# Designing an antibody Fv against an archaeal YcfA family protein

Target, a YcfA family protein from Archaea (residues written without a prefix): MSKKLPTVSGRQTVKALVKLGFTVRTGKGDHVVLQKDHRVFSVPLHKTLKKGTLRKILKIADVTVEDFNEML

Starting Fv (heavy chain H:, light chain L:, each numbered sequentially): VH: QVQLVQSGAEVKKPGASVKVSCKASGYTDSFLIINWVRQAPGQGLEWMGWILIKLGVPNYAQKVQGRVTMTADTSTSTAYMDLRSLRSDDTAVYYCARRSDDPLILGLDVWGQGTTVTVSS VL: DIVMTQTPLSLSVTPGQPASISCKSSQSLNIKEGETFLYWYLQKPGQPPQLLIYKASNRFSGVPDRFSGSGSGTDFTLKISRVEAEDVGIYYCMQNFNNPYTFGQGTKVEIK

The two are predicted to dock like this:
């Protein structure tokens, strides 16, 4: 079971969240802003996201680790 | 200023594939999202998806999911839309359109000239 | 998917008279305290669509001030205070609040 928080890049995180229905609002060289309904947040475009950063993103996104892992 | 130039008209038989290109010029190394919108003869506008060129991340409309691939070549600022297993109801003008990167706008503010794809037996 | 419903689907207008087009969405297009993700486009005969109004009420660059947009939430209106011959074409509302982006059915505006 994929309840473990994965090691992913910013790009991989954006791609997975887009599959979960998030749209891209804006971007700057090192960040992408995602939105679904009232949930708006930034994803840093690092080659590897810190686990704490990913955890915060998934909490704001209201996305379970299990659902996120399925979109990787 | 930004311009989008699309590849030329295509005539295809059912079951074939078509690949339409959309080259952006006048654009800097900022955030570029290219949307694909089609319009069947006498019909309204139908969104097919978008691609974030910088990251190569696409999003597809459910109706065409599985038959479409959207890709990008960042070195040439060109987006591609490949539609497979063509049917007669895929006959349409295919537009690419930039979603503005101005956070105050975020609309489809620049459109390509359109590419007519005709699917006939 | 958010359904966008335009009324009327066709409108025949005497030159110089006003025109009004309604667009209703099946759910709110507002971010909580933010702006509304509703857009109006005009497609003139033989041309690609062009942006007229962004975020419900803002005129895009170069759009004459006889065009105005209003509304929030789910109910939106495009008004043309005095229709001119160059305004003929099909008007579409569009939302990009959520994927998929969706358009209204279009409103054909003609001069009678």
């Amino acid at each position: 079971m994929s309840k473990k928080l994965p090691t992913v890049s910013g790009r991989q995180t954006v791609k997975a969240l887009v599959k979960l229905g998030f749209t891209v609002r804006t971007g700057k060289g090192d960040h992408v802003v995602l939105q679904k309904d009232h949930r708006v947040f930034s994803v840093p475009l690092h080659k590897t996201l810190k686990k704490g950063t990913l955890r915060k993103i998934l909490k704001i996104a209201d996305v379970t680790v299990e659902d996120f892992n399925e979109m990787l | 200023q930004v311009q989008l130039v699309q590849s030329g008209a295509e005539v295809k038989k059912p079951g074939a594939s078509v690949k339409v290109s959309c080259k952006a010029s006048g654009y800097t190394d900022s955030f570029l999202i290219i949307n694909w919108v089609r319009q069947a003869p006498g019909q309204g506008l139908e969104w097919m998806g978008w691609i974030l060129i910088k990251l190569g991340v696409p999003n597809y409309a459910q109706k065409v999911q599985g038959r479409v691939t959207m890709t990008a070549d960042t070195s040439t600022s060109t987006a591609y839309m490949d539609l497979r297993s063509l049917r007669s109801d895929d006959t349409a003008v295919y537009y690419c359109a930039r979603r503005s990167d101005d956070p105050l706008i975020l609309g489809l503010d620049v459109w390509g000239q359109g590419t007519t794809v005709t699917v006939s037996s | 998917d958010i359904v966008m419903t335009q009324t009327p689907l066709s409108l025949s207008v005497t030159p110089g008279q006003p025109a009004s087009i309604s667009c209703k969405s099946s759910q709110s297009l507002n971010i909580k305290e933010g702006e509304t993700f509703l857009y109006w486009y005009l497609q003139k005969p033989g041309q690609p669509p062009q942006l007229l109004i962004y975020k419900a009420s803002n005129r895009f660059s170069g759009v004459p001030d006889r065009f105005s947009g209003s509304g929030s939430g789910t109910d939106f209106t495009l008004k043309i205070s005095r229709v001119e011959a160059e305004d003929v074409g099909i008007y579409y509302c569009m939302q990009n609040f959520n994927n998929p982006y969706t358009f209204g059915q279009g409103t054909k505006v003609e001069i009678k």

Every structure and outcome described here is computed by prediction, and none is measured.

## 1. L:Asn98Tyr

L:Asn98Tyr leaves predicted binding about the same, so the starting Fv remains the working design. In CDR-L3, the asparagine hydrogen-bonds to the backbone and side chain of target Asp37, whereas tyrosine finds no lasting partner. H:Leu106 and L:Phe37 also lose their packing against Arg25. The Asp37 bonds appear dispensable.

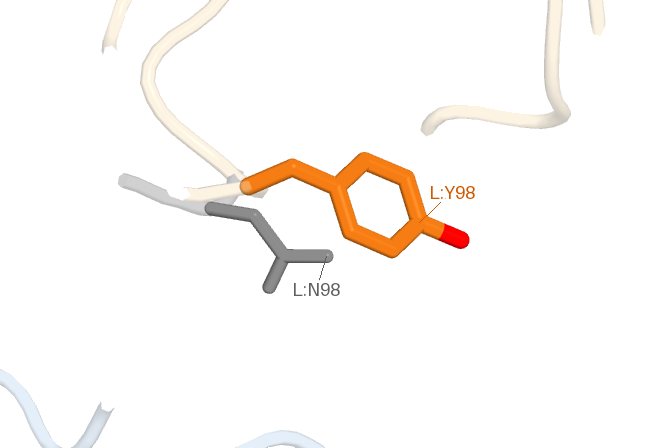
L:Asn98Tyr with the old binder overlaid on the new pose, old side chain gray and new orange; target residues, blue in other close-ups, are too distant to be drawn. Throughout, dashed lines are the polar contacts of just the one model drawn; some don't hold up in repeat predictions, and the text doesn't count them.

## 2. H:Leu55Asp

With H:Leu55Asp, the modelled interface deteriorates sharply, and the mutation is dropped. This CDR-H2 leucine rests against target Arg11, Val14 and Leu45, and its backbone hydrogen-bonds to Arg11. The variant cannot be placed reliably on the target. A likely cause is the cost of burying a carboxylate against nonpolar side chains, even with an arginine nearby.

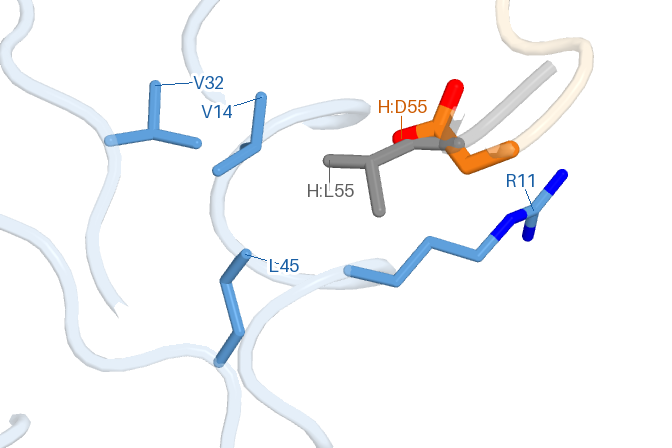
H:Leu55Asp overlaid on the earlier pose, with target Arg11, Val14, Val32 and Leu45.

## 3. H:Phe31Tyr and H:Leu106Ile

Together, H:Phe31Tyr and H:Leu106Ile roughly match the working design in silico and are not kept. In CDR-H1, tyrosine retains phenylalanine's packing against target Gly27 and Val32, adds Lys28 and Leu45, and hydrogen-bonds to the Gly29 backbone. However, H:Lys54 loses its own bond to Gly29, and the CDR-H3 isoleucine only grazes Arg25, where leucine packed. Gains and losses may cancel.

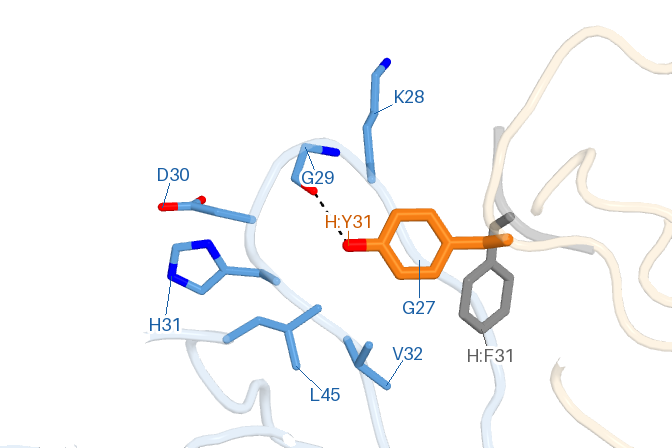
H:Phe31Tyr with target Gly27 through Val32 and Leu45.

## 4. L:Phe37Asp and L:Asn96Asp

Combining L:Phe37Asp with L:Asn96Asp makes little difference to predicted binding, and neither is adopted. Both aspartates form salt bridges with target Arg25. In CDR-L1, L:Asp37 gives up ring packing on that arginine and hydrogen-bonds to Gln35, while L:Asp96 keeps its backbone bond to Arg25. The cost of desolvating the acids, and the approach of positive L:Lys55 to Arg25, may offset the attraction.

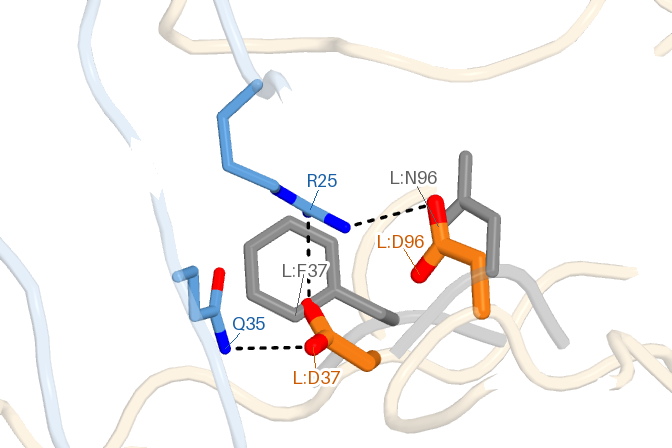
L:Phe37Asp and L:Asn96Asp with target Arg25 and Gln35.

## 5. H:Lys54Tyr and L:Asn99Gln

The modelled interaction holds steady under H:Lys54Tyr and L:Asn99Gln, so the working design stands. Tyrosine loses lysine's bond to the target Gly29 backbone and merely brushes Arg11, while neighbouring H:Leu55 leaves Leu45. In CDR-L3, asparagine bonds to the Phe22 backbone and lies against Thr23; the longer glutamine bonds to the Gly21 backbone and to Thr23.

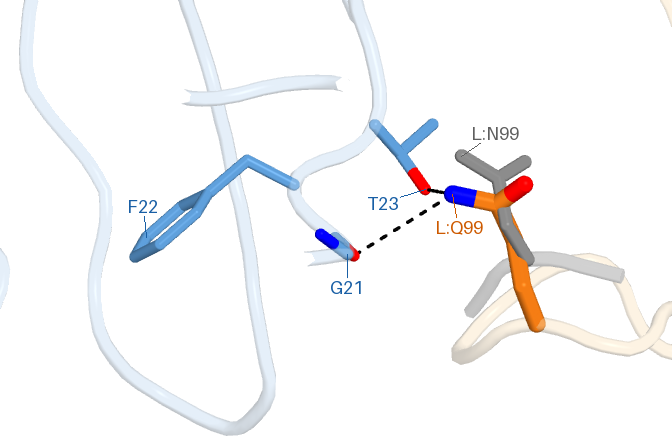
L:Asn99Gln with target Gly21, Phe22 and Thr23.

## 6. L:Phe37Trp

L:Phe37Trp is predicted neither to strengthen nor to weaken binding, and is set aside. The larger ring lies against target Arg25, as phenylalanine does. Arg25 also gains a salt bridge with L:Glu35 and is no longer close to the positive charge of H:Arg99. The contacts do not explain why these seemingly favorable shifts bring no benefit.

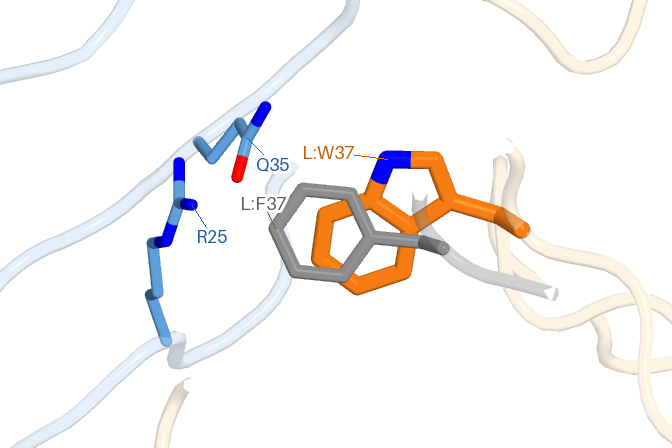
L:Phe37Trp with target Arg25 and Gln35.

## 7. L:Asn99His

L:Asn99His gives a poorer predicted binder and is discarded. Asparagine bonds to the target Phe22 backbone and touches Thr23, but the variant's pose is too uncertain to assign contacts. Since glutamine is tolerated in step 5, the rigid imidazole ring may fit this spot less well than an amide.

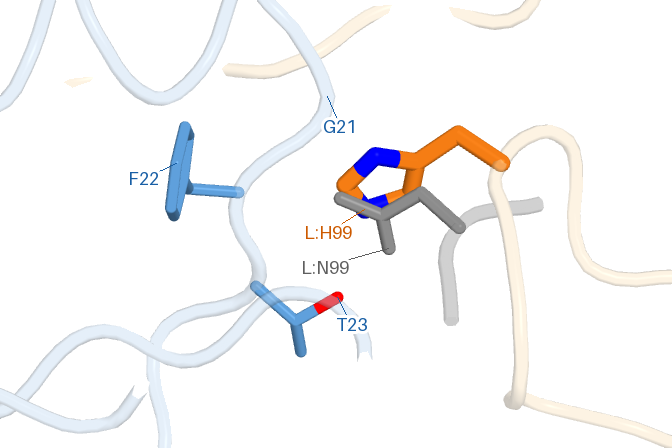
L:Asn99His with target Gly21, Phe22 and Thr23.

## 8. L:Asn98Tyr and L:Asn99Leu

The pair L:Asn98Tyr and L:Asn99Leu underperforms in silico and is not carried forward. The asparagines hydrogen-bond to target Asp37 and Phe22, respectively, and no dependable pose emerges for their replacements. The tyrosine alone is neutral in step 1, which points to the leucine or to losing both polar anchors at once.

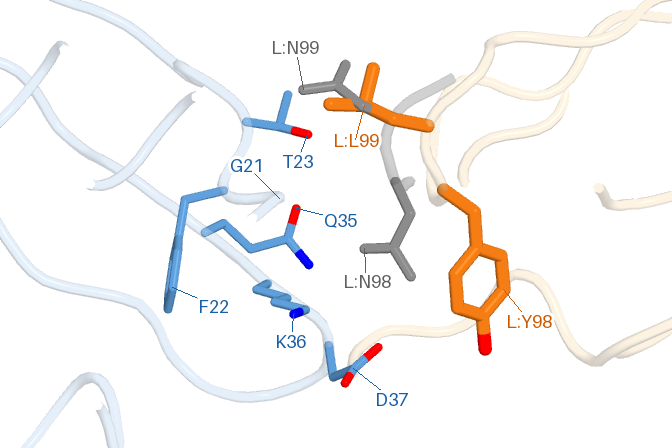
L:Asn98Tyr and L:Asn99Leu with target Gly21 through Thr23 and Gln35 through Asp37.

## 9. L:Lys32Ser and L:Phe97His

L:Lys32Ser with L:Phe97His leaves predicted affinity essentially unchanged, and both are left behind. Serine loses lysine's packing and backbone bond with target His38. Histidine still lies against Asp37 but lacks phenylalanine's backbone bond to Gln35. Meanwhile, Arg25 trades packing with L:Phe37 for a salt bridge with L:Glu35 and escapes the charge of H:Arg99, which may compensate.

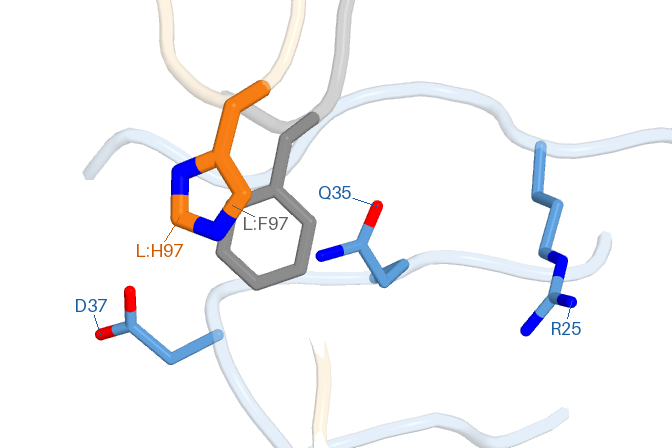
L:Phe97His with target Arg25, Gln35 and Asp37.

## 10. H:Phe31Tyr and H:Arg99Gln

With H:Phe31Tyr and H:Arg99Gln, the modelled interaction gets stronger, and both enter the working design. Tyrosine extends the packing on target Gly27 and Val32 to Lys28, Gly29 and Leu45, and takes over the Gly29 backbone bond from H:Lys54. In CDR-H3, glutamine keeps arginine's bonds to the Val24 and Arg25 backbones without pressing a positive charge against Arg25. H:Trp50 also gains contact with Thr23.

Relief of repulsion is a plausible contributor, given that the tyrosine pairing in step 3 is neutral, but neither mutation is tested alone.

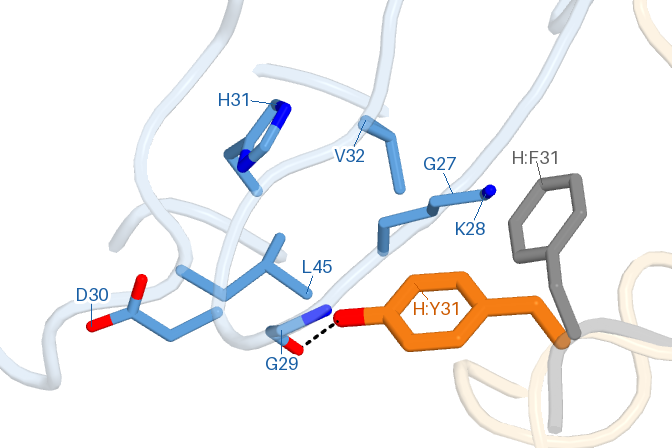
H:Phe31Tyr with target Gly27 through Val32 and Leu45.

## 11. H:Gly56Asp

H:Gly56Asp is predicted to strengthen binding greatly and joins the working design. Direct contacts do not explain the gain, as both glycine and aspartate only skim target Arg11. Elsewhere, H:Trp50 and L:Tyr101 gain hydrogen bonds to Thr23. Aspartate may attract Arg11 at a distance, or replacing a flexible glycine may steady CDR-H2.

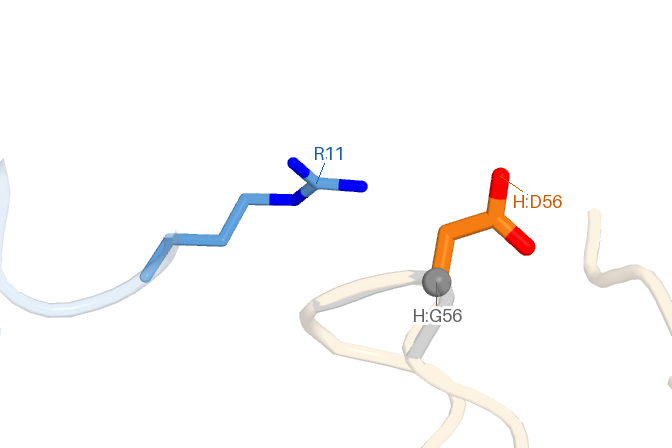
H:Gly56Asp with target Arg11.

## 12. L:Ile31Leu

After L:Ile31Leu, the modelled interface improves, and the mutation is kept. This CDR-L1 isoleucine lies against target Gln35 and makes a backbone bond to His38. Leucine instead packs against His38 and Val40, while L:Asn30 supplies a backbone bond to His38. H:Trp50 loses its bond to Thr23. Moving the side-chain branch outward may let the loop settle more snugly.

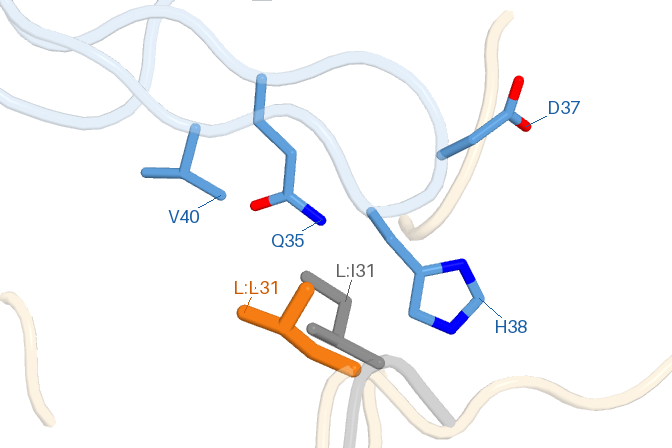
L:Ile31Leu with target Gln35, Asp37, His38 and Val40.

## 13. L:Phe37Arg and L:Tyr101Asn

L:Phe37Arg and L:Tyr101Asn together weaken the modelled interaction and are rejected. Arginine hydrogen-bonds to target Gln35 but replaces ring packing on Arg25 with a like charge. The shorter asparagine loses tyrosine's bond to Thr23. New bonds from H:Gln99 to Arg25 and from L:Asn99 to Thr23 apparently fail to compensate. Either mutation could be responsible.

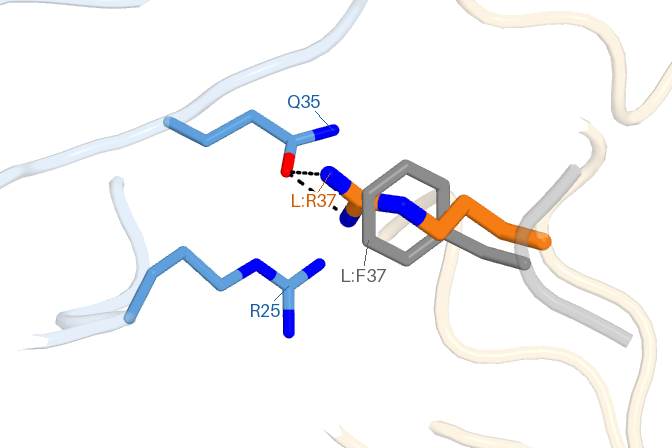
L:Phe37Arg with target Arg25 and Gln35.

## 14. L:Phe37Ile and L:Asn99Leu

The variant carrying L:Phe37Ile and L:Asn99Leu is a poorer predicted binder, so the working design stays. Isoleucine scarcely reaches target Arg25, where phenylalanine packs. Leucine exchanges asparagine's hydrogen bond, now to the Gly21 backbone, for packing against Gly21 and Thr23. Hydrogen bonds appear elsewhere, to Gly27, Thr23 and Gln35, but H:Pro103 leaves Thr26. Reduced packing around Arg25 and Thr26 may matter, though this step cannot separate the mutations.

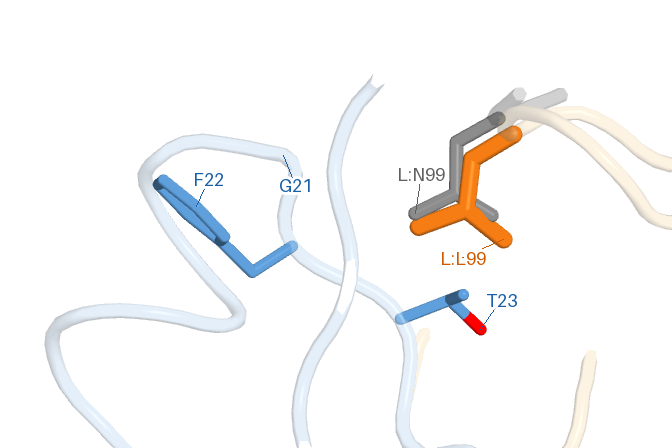
L:Asn99Leu with target Gly21, Phe22 and Thr23.

## 15. H:Pro103Leu

H:Pro103Leu performs on a par with the working design in silico and is not retained. Either side chain at this CDR-H3 position rests against target Thr26, and the variant adds a bond from the H:Asp101 backbone to that threonine. Proline's rigidity seems unnecessary here.

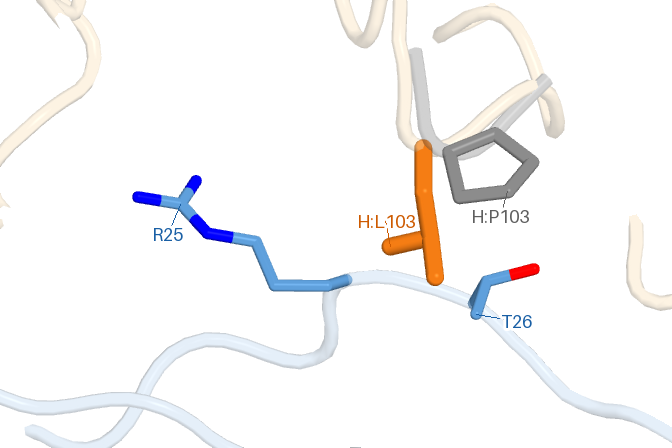
H:Pro103Leu with target Arg25 and Thr26.

## 16. L:Leu29Val and L:Asn99Leu

With L:Leu29Val and L:Asn99Leu, predicted binding stays level, and the working design is unchanged. Neither L:Leu29 nor its replacement makes persistent target contact. L:Leu99 again swaps the Gly21 bond for packing against Gly21 and Thr23, while H:Trp50 bonds to Thr23 and the L:Phe97 backbone to Arg25. Leucine is thus tolerated in this setting, suggesting that the losses in steps 8 and 14 depend on the accompanying mutations.

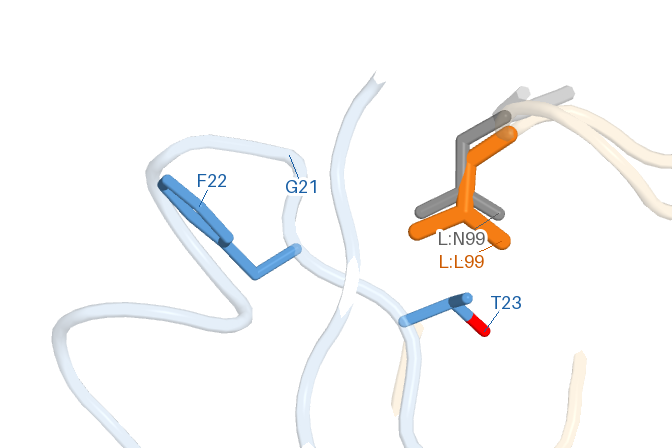
L:Asn99Leu with target Gly21, Phe22 and Thr23.

## The final design and what the target wants

The best design carries H:Phe31Tyr, H:Gly56Asp, H:Arg99Gln and L:Ile31Leu. It far outperforms the starting Fv in silico, and its interface is predicted with confidence.

Final Fv: VH: QVQLVQSGAEVKKPGASVKVSCKASGYTDSYLIINWVRQAPGQGLEWMGWILIKLDVPNYAQKVQGRVTMTADTSTSTAYMDLRSLRSDDTAVYYCARQSDDPLILGLDVWGQGTTVTVSS VL: DIVMTQTPLSLSVTPGQPASISCKSSQSLNLKEGETFLYWYLQKPGQPPQLLIYKASNRFSGVPDRFSGSGSGTDFTLKISRVEAEDVGIYYCMQNFNNPYTFGQGTKVEIK

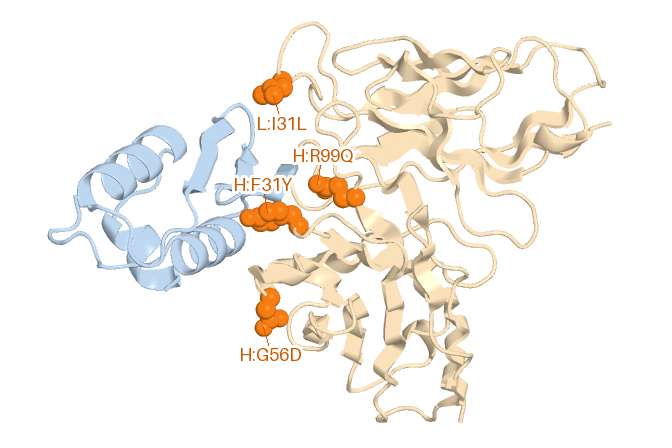
The final complex, with the target pale blue, the binder pale orange and side chains that differ from the start as orange spheres.

On the heavy chain, the predictions favor a nonpolar surface: H:Ile33, H:Trp50, H:Leu52 and H:Val57 around target Val18 and Val24, and H:Leu55 against Leu45. Charge placement matters, since aspartate gives the largest predicted gain at H:56 and the largest loss next door at H:55. Tyrosine at H:31, covering the Gly29 loop, is favored together with neutral glutamine at H:99, which bonds to the Val24 and Arg25 backbones.

On the light chain, the predictions favor leucine at L:31 against His38 and Val40. Beside Arg25, L:37 accepts an aromatic ring, or aspartate when paired with L:Asp96, while L:Tyr101 supplies a hydrogen bond to Thr23. An amide is the safest choice at L:99, where histidine weakens predicted binding and leucine depends on context. The models argue against putting a charge in the H:Leu55 patch and, less certainly, against placing a positive side chain next to Arg25 or shortening L:Tyr101.